# Reading an antibody interface on a NO VEIN C-terminal domain protein

A lysine in one of the target's loops sits where both antibody chains meet it, with aromatic rings against its side chain and an aspartate opposite its charge. The target is a bacterial Protein NO VEIN C-terminal domain-containing protein, and the binder is an antibody Fv. Every structure and outcome here is computed, and none comes from an experiment.

Target sequence: MLLTAEKSECEKNQKIIVSRDKGSSCQHRAINDKGQSDVRQYQLDGKLVVDETCCDYLVLNDSTKSAYFIELKGSDIRTAVSQLEVTERRFRAELKGYAMFYRIIAKKMRTHELKSNTVRKFQDKYGAKLQYATEKMEERI

Starting design: VH: QVQLQESGPGLVKPSQTLSLTCSFSGFTLSISNIDAGWIRQPSGKGLEWLAYINRKKKTDYNPSLKSRLTISKDTSKNQVSLKITSVTAADTAVYFCARDHKGFYDYWGQGTLVTVSS VL: DIQMTQSTSSLSASVGDRVTITCRASQRIFSDIAWYQQKPGKAVKLLIYYGYANQSGVPSRFSGSGSGTDYTLTISSLQQEDFATYFCQQSYSSVWTFGQGTKLEIK

This is the structural model for those sequences.
Amino acid sequence: MLLTAEKSECEKNQKIIVSRDKGSSCQHRAINDKGQSDVRQYQLDGKLVVDETCCDYLVLNDSTKSAYFIELKGSDIRTAVSQLEVTERRFRAELKGYAMFYRIIAKKMRTHELKSNTVRKFQDKYGAKLQYATEKMEERI
Amino acid sequence: QVQLQESGPGLVKPSQTLSLTCSFSGFTLSISNIDAGWIRQPSGKGLEWLAYINRKKKTDYNPSLKSRLTISKDTSKNQVSLKITSVTAADTAVYFCARDHKGFYDYWGQGTLVTVSS
Amino acid sequence: DIQMTQSTSSLSASVGDRVTITCRASQRIFSDIAWYQQKPGKAVKLLIYYGYANQSGVPSRFSGSGSGTDYTLTISSLQQEDFATYFCQQSYSSVWTFGQGTKLEIK
Repeated sequence: MLLTAEKSECEKNQKIIVSRDKGSSCQHRAINDKGQSDVRQYQLDGKLVVDETCCDYLVLNDSTKSAYFIELKGSDIRTAVSQLEVTERRFRAELKGYAMFYRIIAKKMRTHELKSNTVRKFQDKYGAKLQYATEKMEERI
Repeated sequence: QVQLQESGPGLVKPSQTLSLTCSFSGFTLSISNIDAGWIRQPSGKGLEWLAYINRKKKTDYNPSLKSRLTISKDTSKNQVSLKITSVTAADTAVYFCARDHKGFYDYWGQGTLVTVSS
Repeated sequence: DIQMTQSTSSLSASVGDRVTITCRASQRIFSDIAWYQQKPGKAVKLLIYYGYANQSGVPSRFSGSGSGTDYTLTISSLQQEDFATYFCQQSYSSVWTFGQGTKLEIK
């Protein structure tokens, strides 16, 4: 099991969980109101998982059984969605019973990229569970 | 319980290299999953960020001091170290190590005083 | 570098007072700010992160607020143990900088 409490990067009841790299403008802020939920955070890239097909971060709300797969990209949105899908499949067994949410935070997003047939298929497949933001995303989890 | 303890020489002569060590204790917790930094405070002055090292051993330094600073991590000893070369009296300060959580220092050591004097 | 300015170097107050400490950034920092408490001979303590979130174990009388360039730390009812020096710190840029500190003294 890779997703153990010991390997979580945040405190169990942490109020704000930030996923970002030093010096990057791209970040995701997960709000755990008043610390009411049991939360976990994992940086997947390069330490927890050795292959390069994983998204950057995984944030879990264990109280609501919600999993947030987070990609911090300055690059191609199609690649970002593919990485999120591969990561979800890899951890599906450990996260049995969790609702899966996908978040892509990029430095810039162009309209024609978002309207491509490949991205449209992803939007059709995932609906509101797949969300995009430029530079910063903040959400209640 | 996570605890940080700085260790240093106390007194260093000008032009020598200052070596500091921060030990993490309280658990069998590996620092391979901990980001860390060094901060100093000269007497009667504010805090000055010096250096950062992440769990992947990527480093970053205060640009005004970068040529003289080296931060390193020894996961087998649960230690993070800082070296400052060619010290002068301006390097006299209390030196703190701290655990970095995404840009904020949530655990600090008590600090160790280093005096640079001939 | 982003300069963090605490305009007041020292404040005198009595137990029970409401105290406000201010910090101004030289540019917008989007709440990437923390507040710390420093007492002689003790480890520095994180109080507030991301502008408004209390660190675990920090009493609710401490609160943070602000936006843009202007941020405050408020102690709603000052206690004997709150006499200390308080620092702000930004982490918006790659070079992290601290305010010069505000010493809170008992009157």

Binder residues carry H: for the heavy chain or L: for the light chain, and target residues have no prefix. Numbering is sequential along each chain, not by an antibody scheme.

That lysine is K22, which initially meets H:Y52, H:D60, L:S94 and L:W96. Elsewhere, light-chain tyrosines cover the strand residues I16 and V18, L:D32 pairs with R20 and R29, and heavy-chain loops gather around E9. The starting design is the first running best.

## 1. H:I31L with H:K102Q

H:I31, in CDR-H1, has no lasting contact with the target. H:K102, in CDR-H3, forms a salt bridge with E9, lies against V18 and Y57, and makes a backbone hydrogen bond to R20. If the binder undergoes both replacements, its complex with the target is predicted to form less readily.

The variant has no reliable modelled pose and is set aside. Losing the charge that pairs with E9 is a plausible cause, but this comparison cannot separate the two replacements.

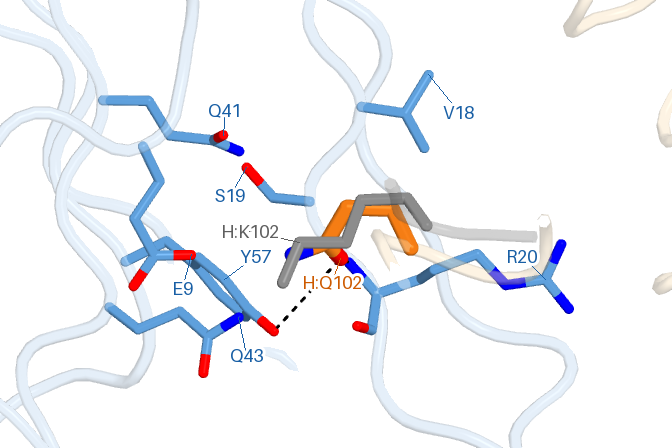
H:K102Q, with the old side chain in gray, the new one in orange, and target residues including E9, V18, R20 and Y57 in blue. Dashes in these pictures mark polar contacts in a single prediction; a bond that most other predictions lack is treated as absent in the text.

## 2. L:Y50W

L:Y50, in CDR-L2, rests on the strand residues I16, V18 and R29. When the L:Y50W variant is set against the running best, its predicted binding is far inferior.

No dependable placement emerges. Tryptophan is still aromatic, but its larger ring may not fit the space that tyrosine occupies. Tyrosine stays.

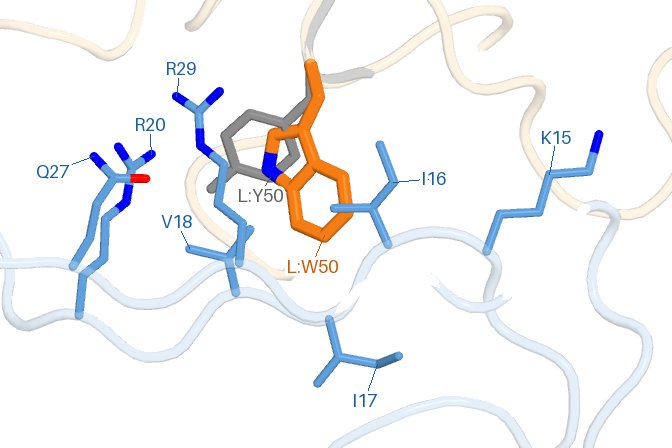
L:Y50W laid onto the earlier design's pose, near target residues I16, V18 and R29.

## 3. H:R99S

H:R99 lies at the base of CDR-H3 and makes no persistent target contact. Should H:R99S be adopted, the target is expected to be held far more weakly.

The complex is not confidently modelled, and direct contacts do not explain the loss. The arginine, which is retained, may support the shape of the loop.

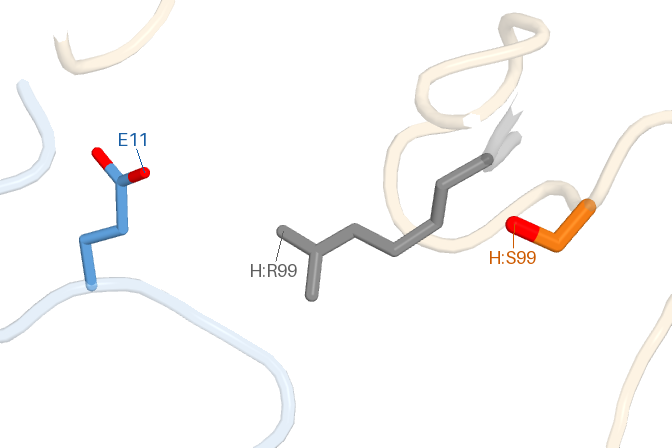
H:R99S, shown with target residue E11.

## 4. H:R55F

H:R55, in CDR-H2, forms a salt bridge with E9, and H:R55F trades that charge for an aromatic ring. The predicted binding outlook is positive.

Phenylalanine settles against Q43, G46 and K47, while H:N33 gains a backbone hydrogen bond to K47. Covering this surface probably repays the loss of a salt bridge to a glutamate that has other partners nearby. The variant becomes the running best.

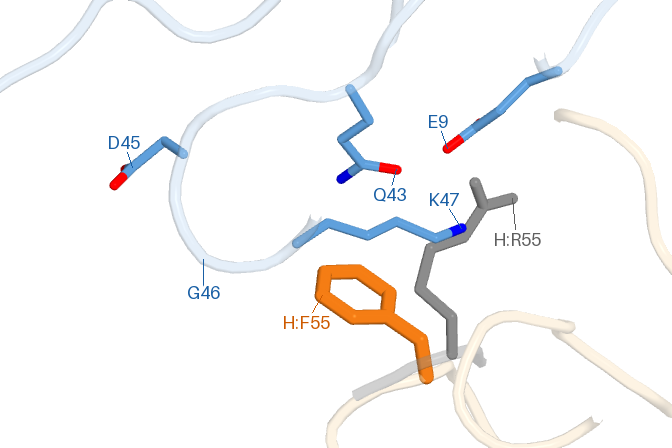
H:R55F among target residues E9, Q43, G46 and K47.

## 5. H:H101K

In the running best, H:H101 of CDR-H3 leans on E9. If the binder undergoes H:H101K, the complex is predicted to form more readily.

Lysine donates a hydrogen bond to the backbone of E9, while H:K102 loses its salt bridge there and H:L29 leaves K7. In the light chain, L:Y49 reaches Q14, L:Y50 gains a backbone hydrogen bond to R29, and L:F30 switches its own from R29 to K136. The gain may owe as much to this wider resettling as to the lysine's bond. H:H101K is carried forward.

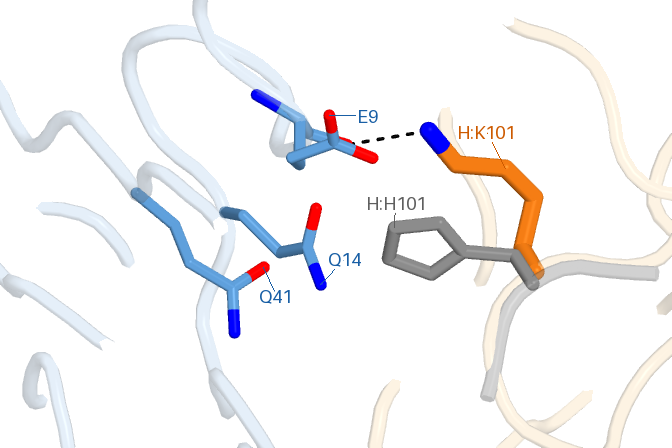
H:H101K beside target residues E9, Q14 and Q41.

## 6. L:S94Y

L:S94, in CDR-L3, makes a backbone hydrogen bond to K22. Set against the running best, the L:S94Y variant has far inferior computed binding.

The variant finds no convincing pose. A backbone bond does not require serine as such, so the likelier trouble is a broad, rigid ring crowding the region around K22. The replacement is dropped.

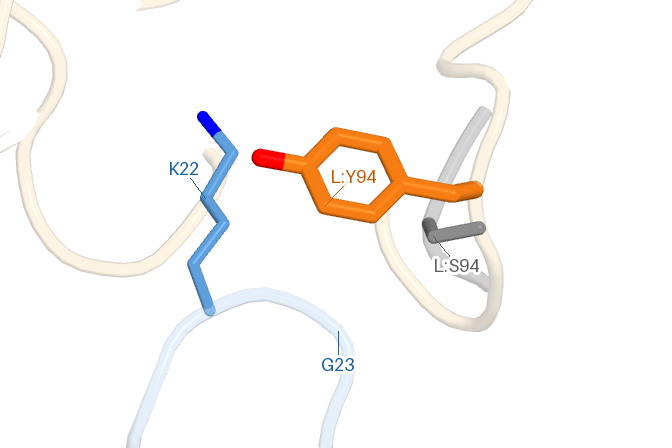
L:S94Y beside target residues K22 and G23.

## 7. H:K102Y

H:K102 now hydrogen bonds to Q43 and Y57, lies against Y57, and keeps its backbone bond to R20. Should H:K102Y be adopted, the predicted hold on the target is far weaker.

There is no trustworthy pose from which to read new contacts. This polar site seems to suit a slender, flexible side chain with a charged tip, which tyrosine cannot imitate. Lysine remains.

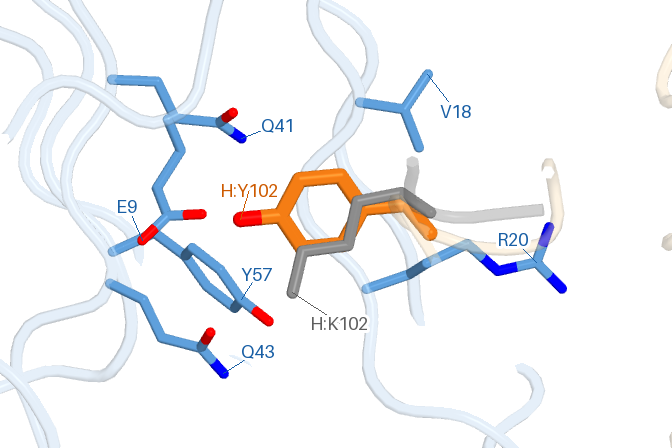
H:K102Y among target residues E9, R20, Q43 and Y57.

## 8. H:K101N

H:K101 hydrogen bonds to the backbone of E9, and H:K101N puts a shorter, neutral amide there. The predicted binding outlook is neutral.

Asparagine only grazes E9, but H:K102 recovers its salt bridge with that residue while releasing Q43, and light-chain contacts shift too. These exchanges may cancel out. Apparently neither the positive charge nor the hydrogen bond of H:K101 is essential. The running best keeps lysine.

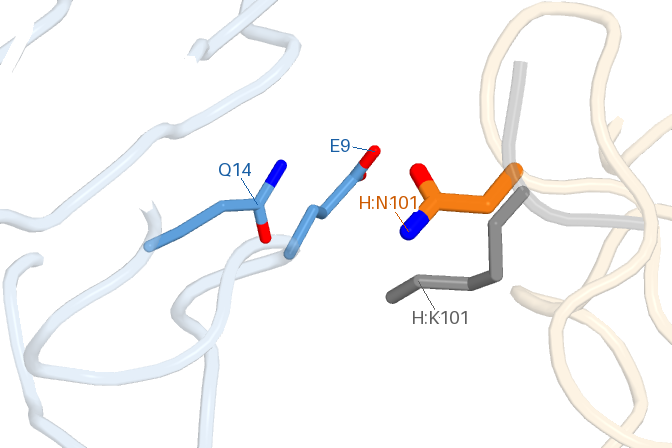
H:K101N near target residues E9 and Q14.

## 9. H:N33L

H:N33, in CDR-H1, rests against K47 and makes a backbone hydrogen bond to it. If the binder undergoes H:N33L, the complex is expected to form about as readily.

Leucine preserves both interactions, which suggests that they depend more on the loop's position than on the amide. The running best is unchanged.

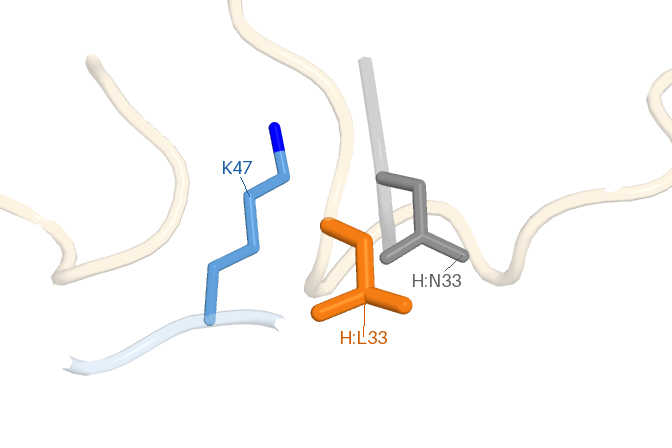
H:N33L beside target residue K47.

## 10. L:S94K with L:W96Y

Both of these CDR-L3 positions meet K22, L:S94 through a backbone hydrogen bond and L:W96 through its ring. When the double variant is set against the running best, its predicted binding is far superior.

The new lysine and tyrosine keep the same kinds of contact with K22. Elsewhere, H:K102 regains its salt bridge with E9 and releases R20, L:S91 now engages R20 through a backbone bond, and L:F30 loses its bond to K136. A smaller ring beside a flexible side chain may let the interface seat better, but neither replacement can be credited alone. Both enter the running best.

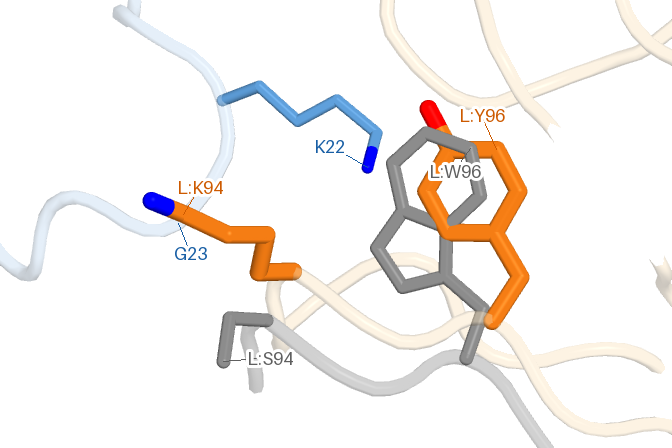
L:S94K and L:W96Y beside target residues K22 and G23.

## 11. H:D60Q

H:D60, in CDR-H2, supplies the salt bridge to K22. Should H:D60Q be adopted, the target is predicted to be held more weakly.

Glutamine makes no lasting contact. L:Y96 slips off K22, and L:K94 touches it without the backbone bond. New contacts, including a salt bridge from H:R99 to E11, do not compensate. The aspartate probably positions K22 for the light chain, and it is kept.

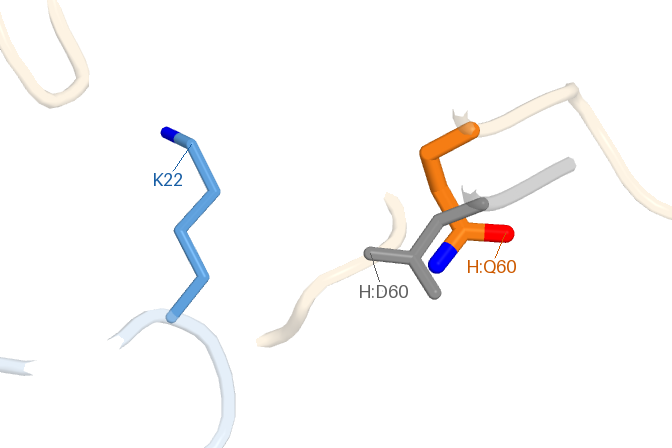
H:D60Q, shown with target residue K22.

## 12. H:K101D

H:K101 still bonds to the backbone of E9, and H:K101D shortens the side chain and reverses its charge. The predicted binding outlook is strongly negative.

No reliable complex is modelled. Since the similarly sized asparagine is tolerated in an earlier running best, repulsion from E9 and E11 is a likelier cause than lost length. Lysine stays.

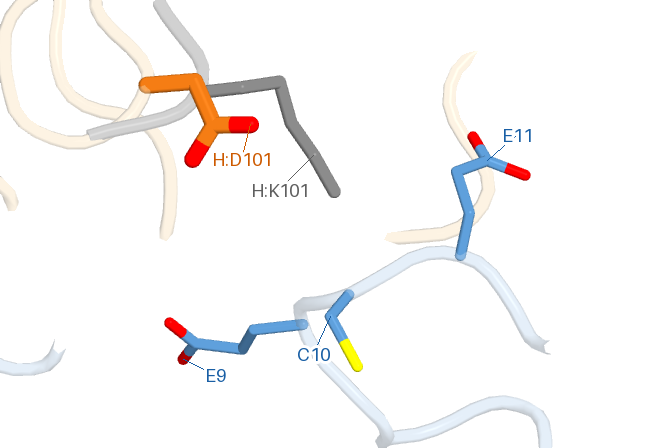
H:K101D near target residues E9, C10 and E11.

## 13. L:S93T

L:S93, in CDR-L3, only brushes R20 and G23. If the binder undergoes L:S93T, the complex is predicted to form about as readily.

Threonine is just as peripheral, so its extra methyl group seems to find nothing to cover or collide with. Serine is retained.

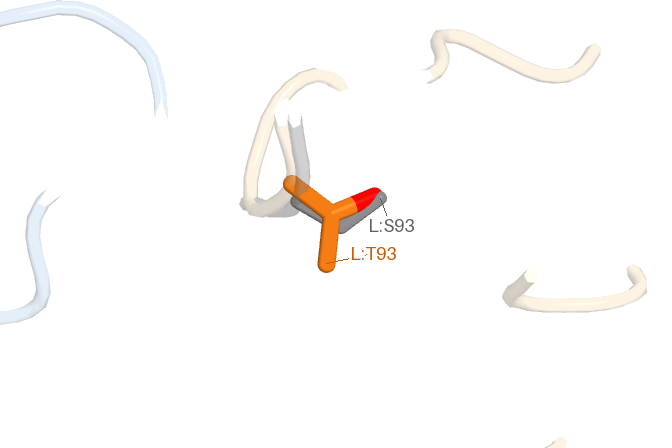
L:S93T, with no target residue close enough to be drawn.

## 14. H:K102Q

H:K102 now lies against E9 and Q41, with a salt bridge to E9 and a hydrogen bond to Q43. Set against the running best, the variant carrying H:K102Q as its only change has far inferior computed binding.

Its pose is uncertain. Glutamine can hydrogen bond but is shorter and uncharged, so charge and reach probably both matter. This supports the suspicion raised by variant 1, although the surrounding design differs.

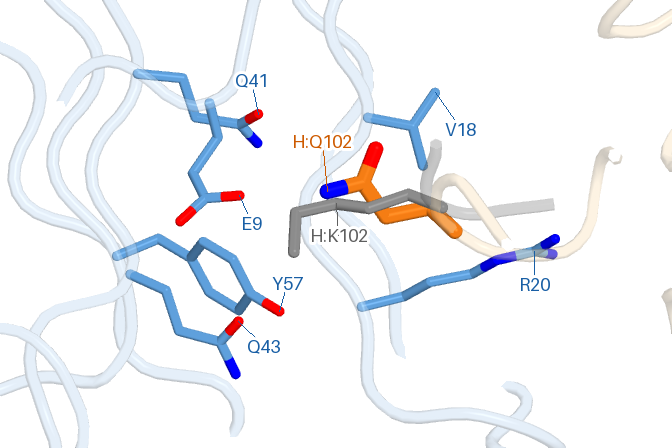
H:K102Q among target residues E9, Q41, Q43 and Y57.

## 15. H:N33R

H:N33 still lies against K47 and keeps its backbone bond there. Should H:N33R be adopted, the target is expected to be held about equally tightly.

Arginine preserves the backbone bond, touches K7 and forms a salt bridge with E9, while H:R99 pairs with E11. The costs of shedding water and immobilizing long side chains may offset these attractions. The replacement is not carried forward.

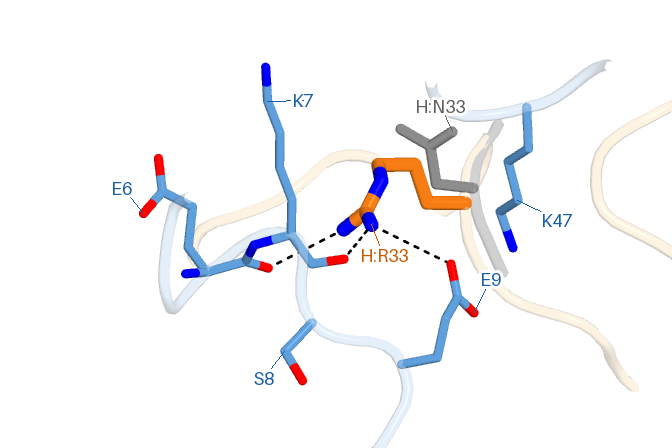
H:N33R near target residues K7, E9 and K47.

## The overall best design

The best design is variant 10, which carries H:R55F, H:H101K, L:S94K and L:W96Y. Its predicted binding is far better than that of the start, and its interface is modelled with confidence.

Final design: VH: QVQLQESGPGLVKPSQTLSLTCSFSGFTLSISNIDAGWIRQPSGKGLEWLAYINFKKKTDYNPSLKSRLTISKDTSKNQVSLKITSVTAADTAVYFCARDKKGFYDYWGQGTLVTVSS VL: DIQMTQSTSSLSASVGDRVTITCRASQRIFSDIAWYQQKPGKAVKLLIYYGYANQSGVPSRFSGSGSGTDYTLTISSLQQEDFATYFCQQSYSKVYTFGQGTKLEIK

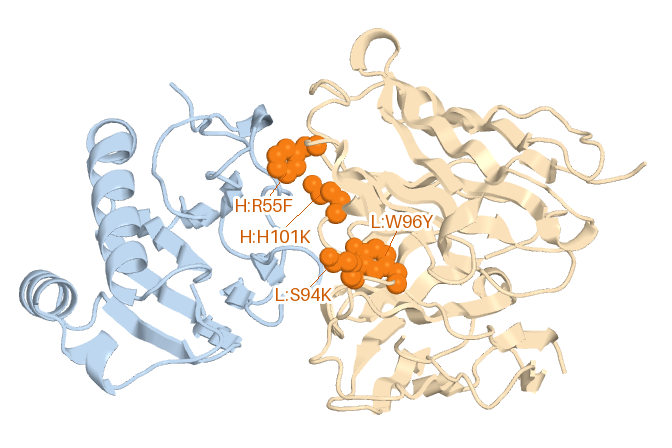
The whole final complex, with the target in pale blue, the binder in pale orange, and side chains that differ from the start as orange spheres.

## What this target wants from a binder

Around K22, the predictions favor an acid at H:D60 together with the rings of H:Y52 and L:Y96. L:K94 and L:Y96 are supported as a pair, whereas L:S94Y alone is strongly disfavored.

Near E9, they favor the long, positive side chain of H:K102 over glutamine or tyrosine. Neighboring H:K101 can give way to a neutral amide, but aspartate is best avoided. H:F55 offers Q43 and K47 an aromatic face that is preferred to arginine.

Over I16 and V18, the predictions favor L:Y50 over the bulkier tryptophan. L:D32 pairs with R20 and R29 in both the starting and final models, though no variant tests it. H:R99 is worth keeping despite its lack of steady contact. H:N33 and L:S93 tolerate the replacements tried without benefit, and H:N33R shows that added salt bridges need not improve predicted binding.